The target is a GNAT family N-acetyltransferase from Cytophagales, or possibly one domain of it. The binder was a 67-residue minibinder. All structures and effects on binding described here were computed, not measured.

Target sequence: METEQLKPVGVGERLERIRVGDADALSALCLEIYPQYYLHLWHDNGAWYQHMRYSPAALARELADAQTEFYWIKKEGYPVGYLKINLYARPDVDALPGAGLEIERIYLLRAYAGMGLGQGAMAWAEAVARWLGRDYAFLYTMDSSDARWFYEKIGYEKRGETRLAFEKMKPEYRGMYLMIKELR

Starting binder: MSKVEKVFEELKEIFSEYLDEKDFDHLYEIVMEFFGNLDGKLSFEELFKKILNIFENFYLKKKYRFI

Backbone model:
Amino acid sequence: METEQLKPVGVGERLERIRVGDADALSALCLEIYPQYYLHLWHDNGAWYQHMRYSPAALARELADAQTEFYWIKKEGYPVGYLKINLYARPDVDALPGAGLEIERIYLLRAYAGMGLGQGAMAWAEAVARWLGRDYAFLYTMDSSDARWFYEKIGYEKRGETRLAFEKMKPEYRGMYLMIKELR
Amino acid sequence: MSKVEKVFEELKEIFSEYLDEKDFDHLYEIVMEFFGNLDGKLSFEELFKKILNIFENFYLKKKYRFI
Repeated sequence: METEQLKPVGVGERLERIRVGDADALSALCLEIYPQYYLHLWHDNGAWYQHMRYSPAALARELADAQTEFYWIKKEGYPVGYLKINLYARPDVDALPGAGLEIERIYLLRAYAGMGLGQGAMAWAEAVARWLGRDYAFLYTMDSSDARWFYEKIGYEKRGETRLAFEKMKPEYRGMYLMIKELR
Repeated sequence: MSKVEKVFEELKEIFSEYLDEKDFDHLYEIVMEFFGNLDGKLSFEELFKKILNIFENFYLKKKYRFI
């Protein structure tokens, strides 16, 4: 039985598994979301990154990855964001023993931010991690962003720093915090 | 040596110029977690395609570190 059929999240909202055949629809949503938040990070206004990362072909390759799951974040039947998790991962800046679940992407259309949908998606990812027996969940967040405080509020701790190596990204936005929540 | 492990070793050689031993240790854990029990259920070609996809995505993520 598919996990999205067994684990609905919230009233009028849910996480629903994205499949390889959904790559075009996922691409359209990604290309709608990304410009609402992130074009200013890039010298080329994000053109290179969006083409490289959010094309249907690039997303289909990731959707086919057995250790990766993508979910629609739906509000009243409409996809308004998405979640990407890596089911067996280790952070590259902290030598924790065991295996973690990485929350690699969690994005919402700006109009749907601040409604608890992000918290619901995080809770789902942590439930999947516990079901898989992972020792921790982790993510990277930009050090230039206020998102760190949200993650600390729900139990994540900063455990390291790293820098993105994109030449097309403005240097002041390359800093990242590693945030980890141990699951006991 | 299982089919999964034979596929892994072949891909390790192919990616030897791009990834280091720490990367291969991590990839081995991933591959065995998801395919270790599928050796008798999938052909060598099916395993190769699926595990190659994991190697490629791992390399791209390491090279580009997406946000």

The site spanned several target loops and the neighbouring helices and strands. Binder helix 2 lay against target A66, Q67 and the L87 to R90 loop. Helix 3 ran past target R61 and D65 toward W48 and F166, and the binder's tail reached target Y107, L164 and M176. The starting design served as the first lead, and all edits refer to binder positions.

## Mutant 1

E29->L + F35->V + N53->H was predicted to be strongly deleterious. No reliable complex emerged, so only the old contacts offer clues. Binder E29 had formed a salt bridge with target R90, which leucine cannot make. Binder F35 had rested on target A66, and binder N53 had hydrogen-bonded to the backbone of target R61 and A64. Any of these could have mattered.

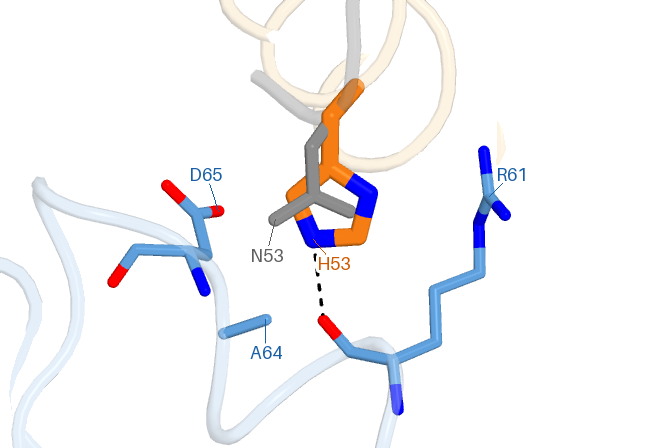
N53->H near target R61, A64 and D65, with the old side chain gray, the new one orange and target residues blue. Only one of the repeated predictions is pictured each time, with dashes for its possible hydrogen bonds; some don't hold up in repeat predictions, and the text doesn't count them.

## Mutant 2

With E33->S + N53->W + K61->T, predicted affinity fell sharply, and the binder again could not be placed with confidence. The edits removed the charges that paired binder E33 with target R134 and binder K61 with target E102. They also put a bulky ring where a small amide had met the target backbone.

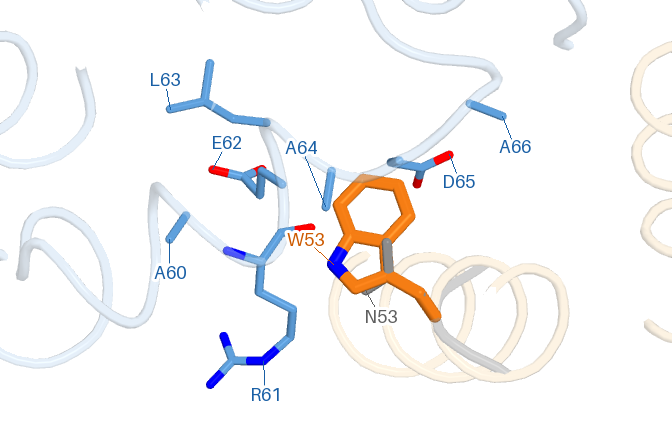
N53->W, laid onto the earlier design's pose, beside target A60 through A66.

## Mutant 3

I14->K + K61->R gave a predicted gain and became the current lead. Position 14 made no lasting target contact either way. Binder K61 had paired with target E102 and touched E104, whereas the arginine bridged to target D65 and lay against N86, despite the nearby positive charge of K84. Binder N57 also settled against target D65. The arginine's broad guanidinium group is the likelier source of the gain, though it was not tested alone.

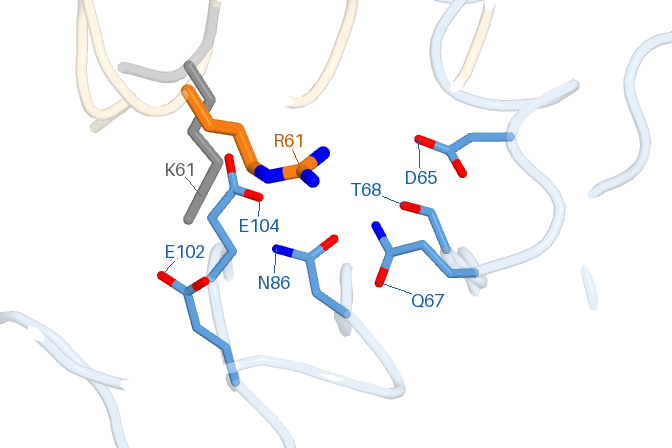
K61->R among target D65, N86, E102 and E104.

## Mutant 4

Predicted binding was much weaker for Y64->F + R65->G. The phenylalanine kept the tyrosine's contacts with target W48 and M52 but lost F166. Binder R65 had leaned on target Y140 and L164, while glycine only grazed the surface. The binder shifted and lost contacts as far away as helix 2. A more flexible tail, the missing hydroxyl or both may have been responsible.

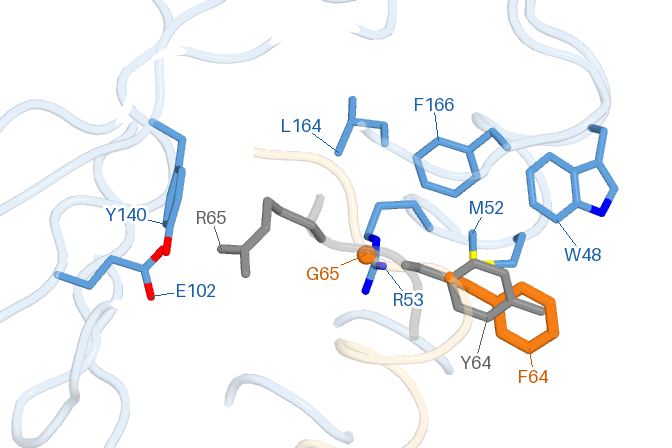
Y64->F + R65->G with target W48, M52, Y140, L164 and F166.

## Mutant 5

F35->N + Y64->R produced a large predicted loss, with no trustworthy pose. Both edits put polar side chains where aromatic rings had covered nonpolar surface: target A66 for position 35, and target W48, M52 and F166 for position 64.

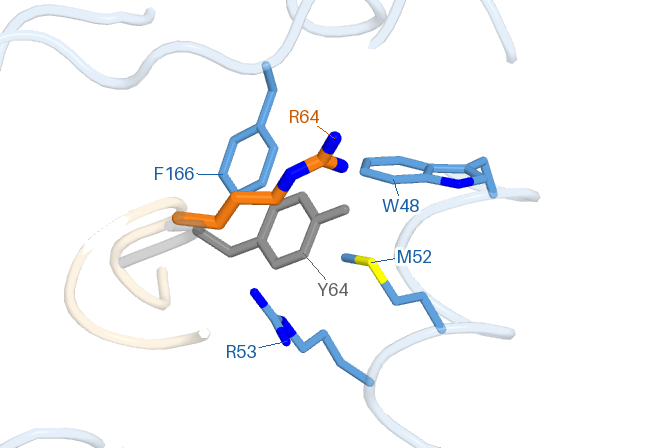
Y64->R near target W48, M52, R53 and F166.

## Mutant 6

G36->K + F48->Y + I54->V was predicted to be beneficial, and all three edits joined the current lead. Binder positions 36 and 48 had no persistent target contacts before or after, and position 54 only brushed target D65 and A66 with either side chain. These contacts do not explain the gain. An effect on the binder's own fold is possible, since lysine generally suits a helix better than glycine.

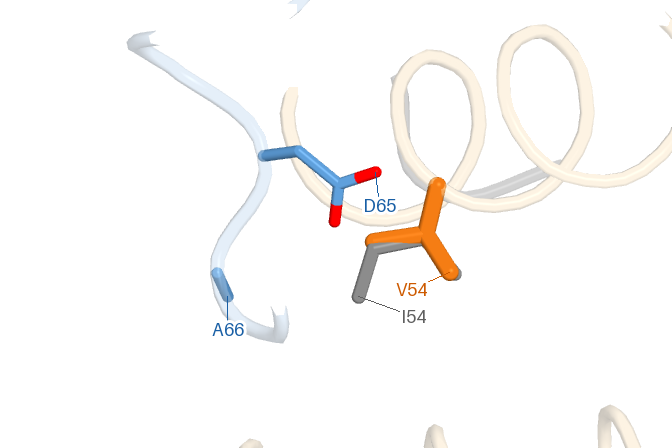
I54->V beside target D65 and A66.

## Mutant 7

Predicted affinity fell with K63->V + Y64->D. Position 63 lost only a faint contact with target A165. The aspartate gained a salt bridge to target R53 but gave up the tyrosine's contacts with target W48 and F166. An exposed ion pair was probably poor compensation for that aromatic packing.

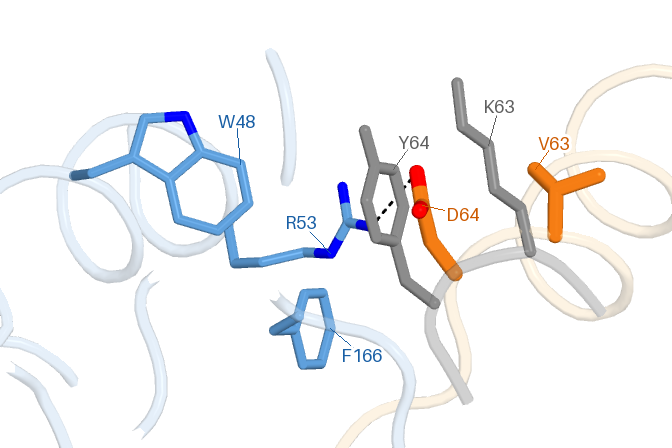
Y64->D + K63->V with target W48, R53 and F166.

## Mutant 8

E33->K + V54->I, which restored the original residue at 54, weakened predicted binding. The lysine still lay on target Y88, but the salt bridge to target R134 was gone. Binder E29 and I30 slipped off target Y88, and binder F34 left target L87, although binder F66 picked up target R53. Contacts at 54 were unchanged, which points toward the charge reversal without proving it.

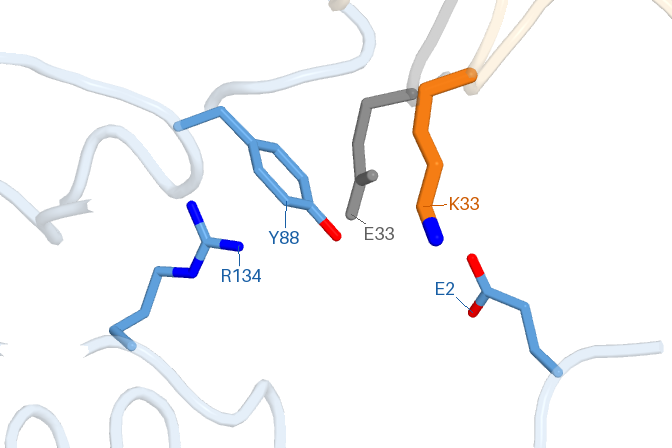
E33->K near target Y88 and R134.

## Mutant 9

Y18->L + D20->T + Y64->D was predicted to be deleterious. Binder loop positions 18 and 20 stayed out of regular contact with the target. This time the aspartate touched target F166 and made a backbone hydrogen bond with target R53, but W48 was again lost. The repeat, with different accompanying edits, suggests that aspartate fits position 64 poorly.

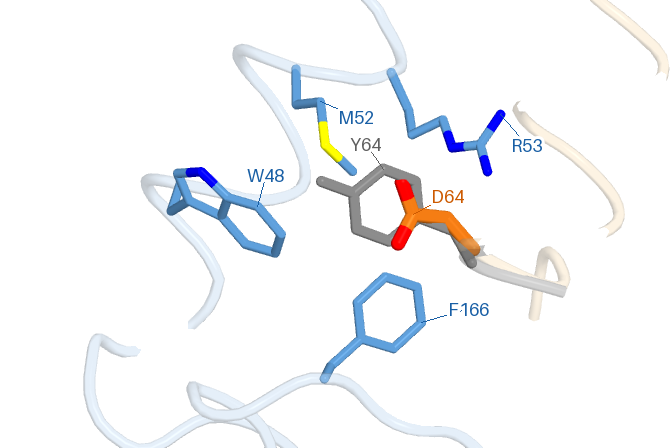
Y64->D among target W48, M52, R53 and F166.

## Mutant 10

For E29->D + F34->I + N57->D, the predicted loss was large, and no dependable complex was modelled. Binder E29 had reached target Y88 and R90, perhaps too far for aspartate. Binder F34 had spanned target A66, Q67, L87 and Y88. Binder N57 had hydrogen-bonded to target D65 and the R61 backbone, so an acid there would lose the amide's donor group and face a like charge.

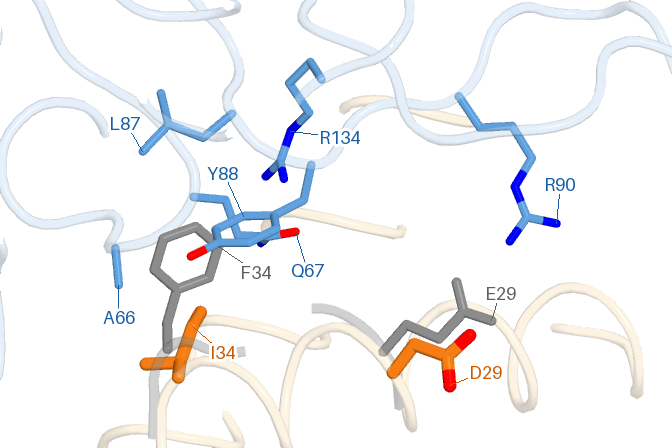
F34->I + E29->D with target A66, Q67, L87, Y88 and R90.

## Mutant 11

H26->Y + R65->I + F66->Y lowered predicted affinity. The tyrosine at 26 stayed on the same target loop, with its backbone hydrogen-bond partner changing from Y88 to R90. The tail changed more. Binder R65 had rested on target Y140, and binder F66 by now on target E104, R105 and Y107, but their replacements only skimmed the surface around target A165. The binder moved, and its R61 lost target D65 and N86, suggesting that the tail helps position helix 3.

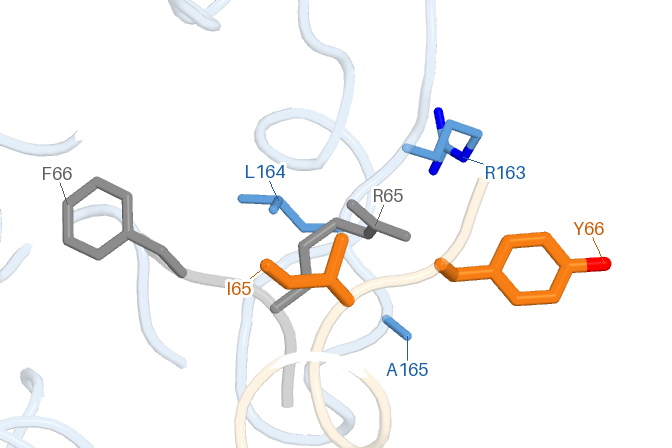
F66->Y + R65->I, with the old binder laid onto the new pose, near target R163, L164 and A165.

## Mutant 12

F34->L + F66->L brought a predicted loss. Leucine at 34 no longer reached target L87. At 66 it kept target E104 and gained R53 but left R105 and Y107. Binder N53 gained a contact with target A64, while helix 2 loosened from target Y88 and R134. Hydrophobicity without the reach of a ring seemed insufficient at one or both positions.

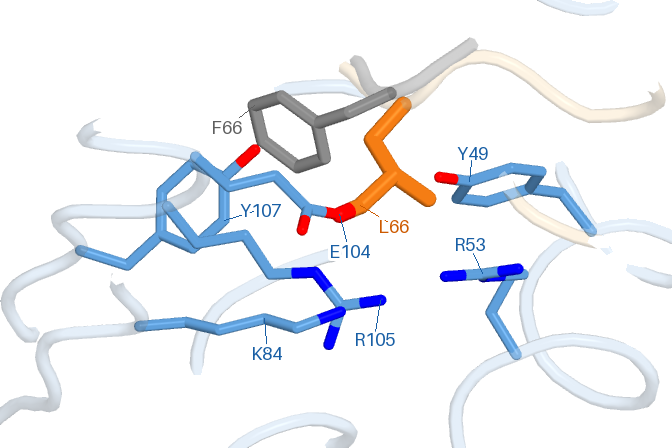
F66->L among target R53, E104, R105 and Y107.

## Mutant 13

E29->R + F34->L was predicted to bind far more weakly. The arginine replaced an attraction to target R90 with a like charge and gave up target Y88. The leucine again missed target L87. Binder E33 also lost target R134, and binder F35 lost target A66. Repulsion plausibly compounded the poorer packing.

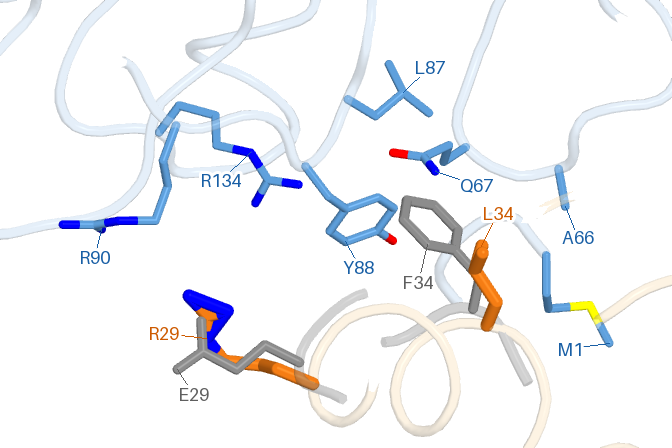
F34->L + E29->R with target A66, L87, Y88, R90 and R134.

## Mutant 14

Predicted binding was weaker with K63->Y + Y64->L. The tyrosine at 63 found no stable partner to replace the lysine's slight contact with target A165. The leucine touched target M52 and F166 and made a backbone hydrogen bond with target R53, but missed W48. It may have been too small to span target W48 and F166 together.

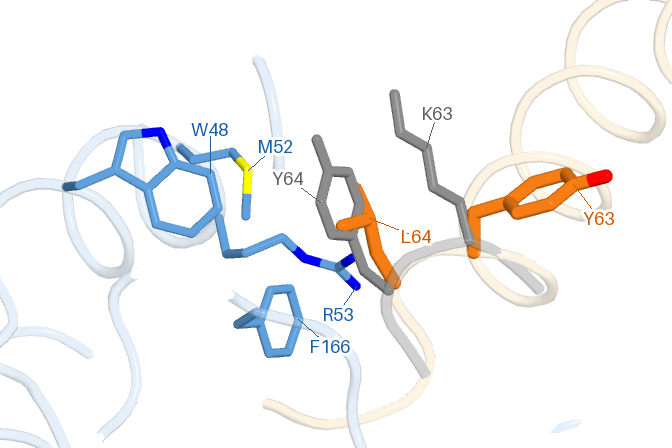
Y64->L + K63->Y near target W48, M52, R53 and F166.

## Mutant 15

F34->L + N57->E caused a steep fall in predicted affinity. The leucine lost target Q67 as well as L87. The glutamate gave up the asparagine's hydrogen bonds and sat against target E62 and D65, where repulsion is likely. Binder V54 and R61 made new contacts with target Q67, but helix 2 lost part of its hold on target A66, Y88 and R134.

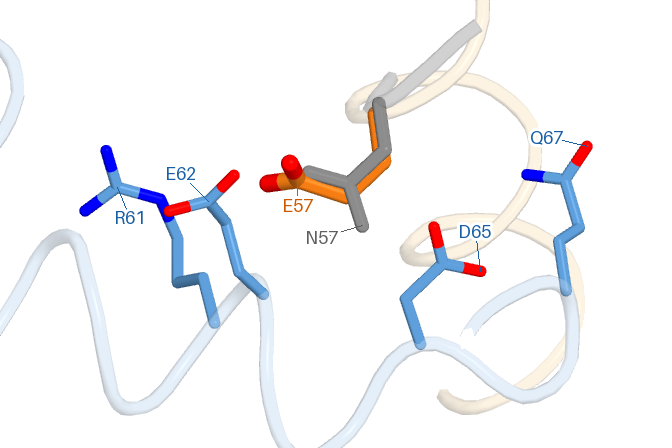
N57->E beside target R61, E62, D65 and Q67.

## What the target favors

The best design was mutant 6, carrying I14->K + G36->K + F48->Y + I54->V + K61->R. Its predicted binding was much stronger than that of the start, and its interface was modelled with confidence.

Final binder: MSKVEKVFEELKEKFSEYLDEKDFDHLYEIVMEFFKNLDGKLSFEELYKKILNVFENFYLRKKYRFI

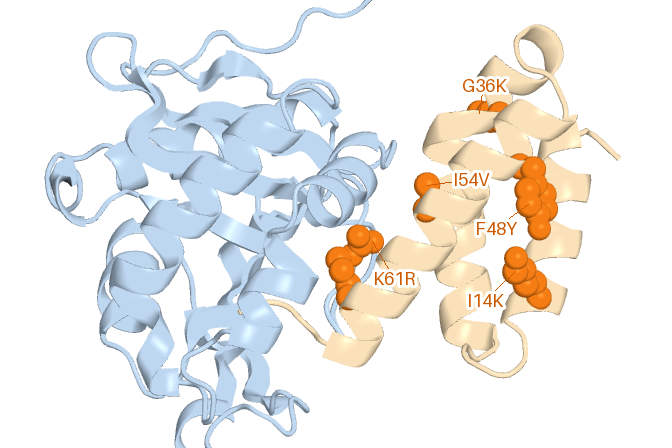
The whole final complex, with the target pale blue, the binder pale orange and the side chains that differ from the start as orange spheres.

Edits always came in groups, so preferences at single positions are inferences. On helix 2, the predictions favor glutamates at 29 and 33 facing target R90 and R134, and phenylalanines at 34 and 35 covering the patch formed by target A66, Q67, L87 and Y88. Binder H26 and I30 added to the hold on target Y88, and binder K22 paired with target D92 and D94, though I30 and K22 were never varied.

On helix 3, the predictions favor neutral asparagines at 53 and 57 against the target R61 backbone, arginine at 61 paired with target D65, and tyrosine at 64 across target W48 and F166. In the tail, they favor R65 on target Y140 and F66 on target E104, R105 and Y107. The unedited binder I67 lay against target L164 and M176.

They disfavor positive charge at 29 or 33, acids at 57, larger rings at 53, aliphatic replacements for the aromatics at 34, 64 and 66, and glycine at 65. Even phenylalanine at 64 and tyrosine at 66 appeared only in mutants with weaker predicted binding.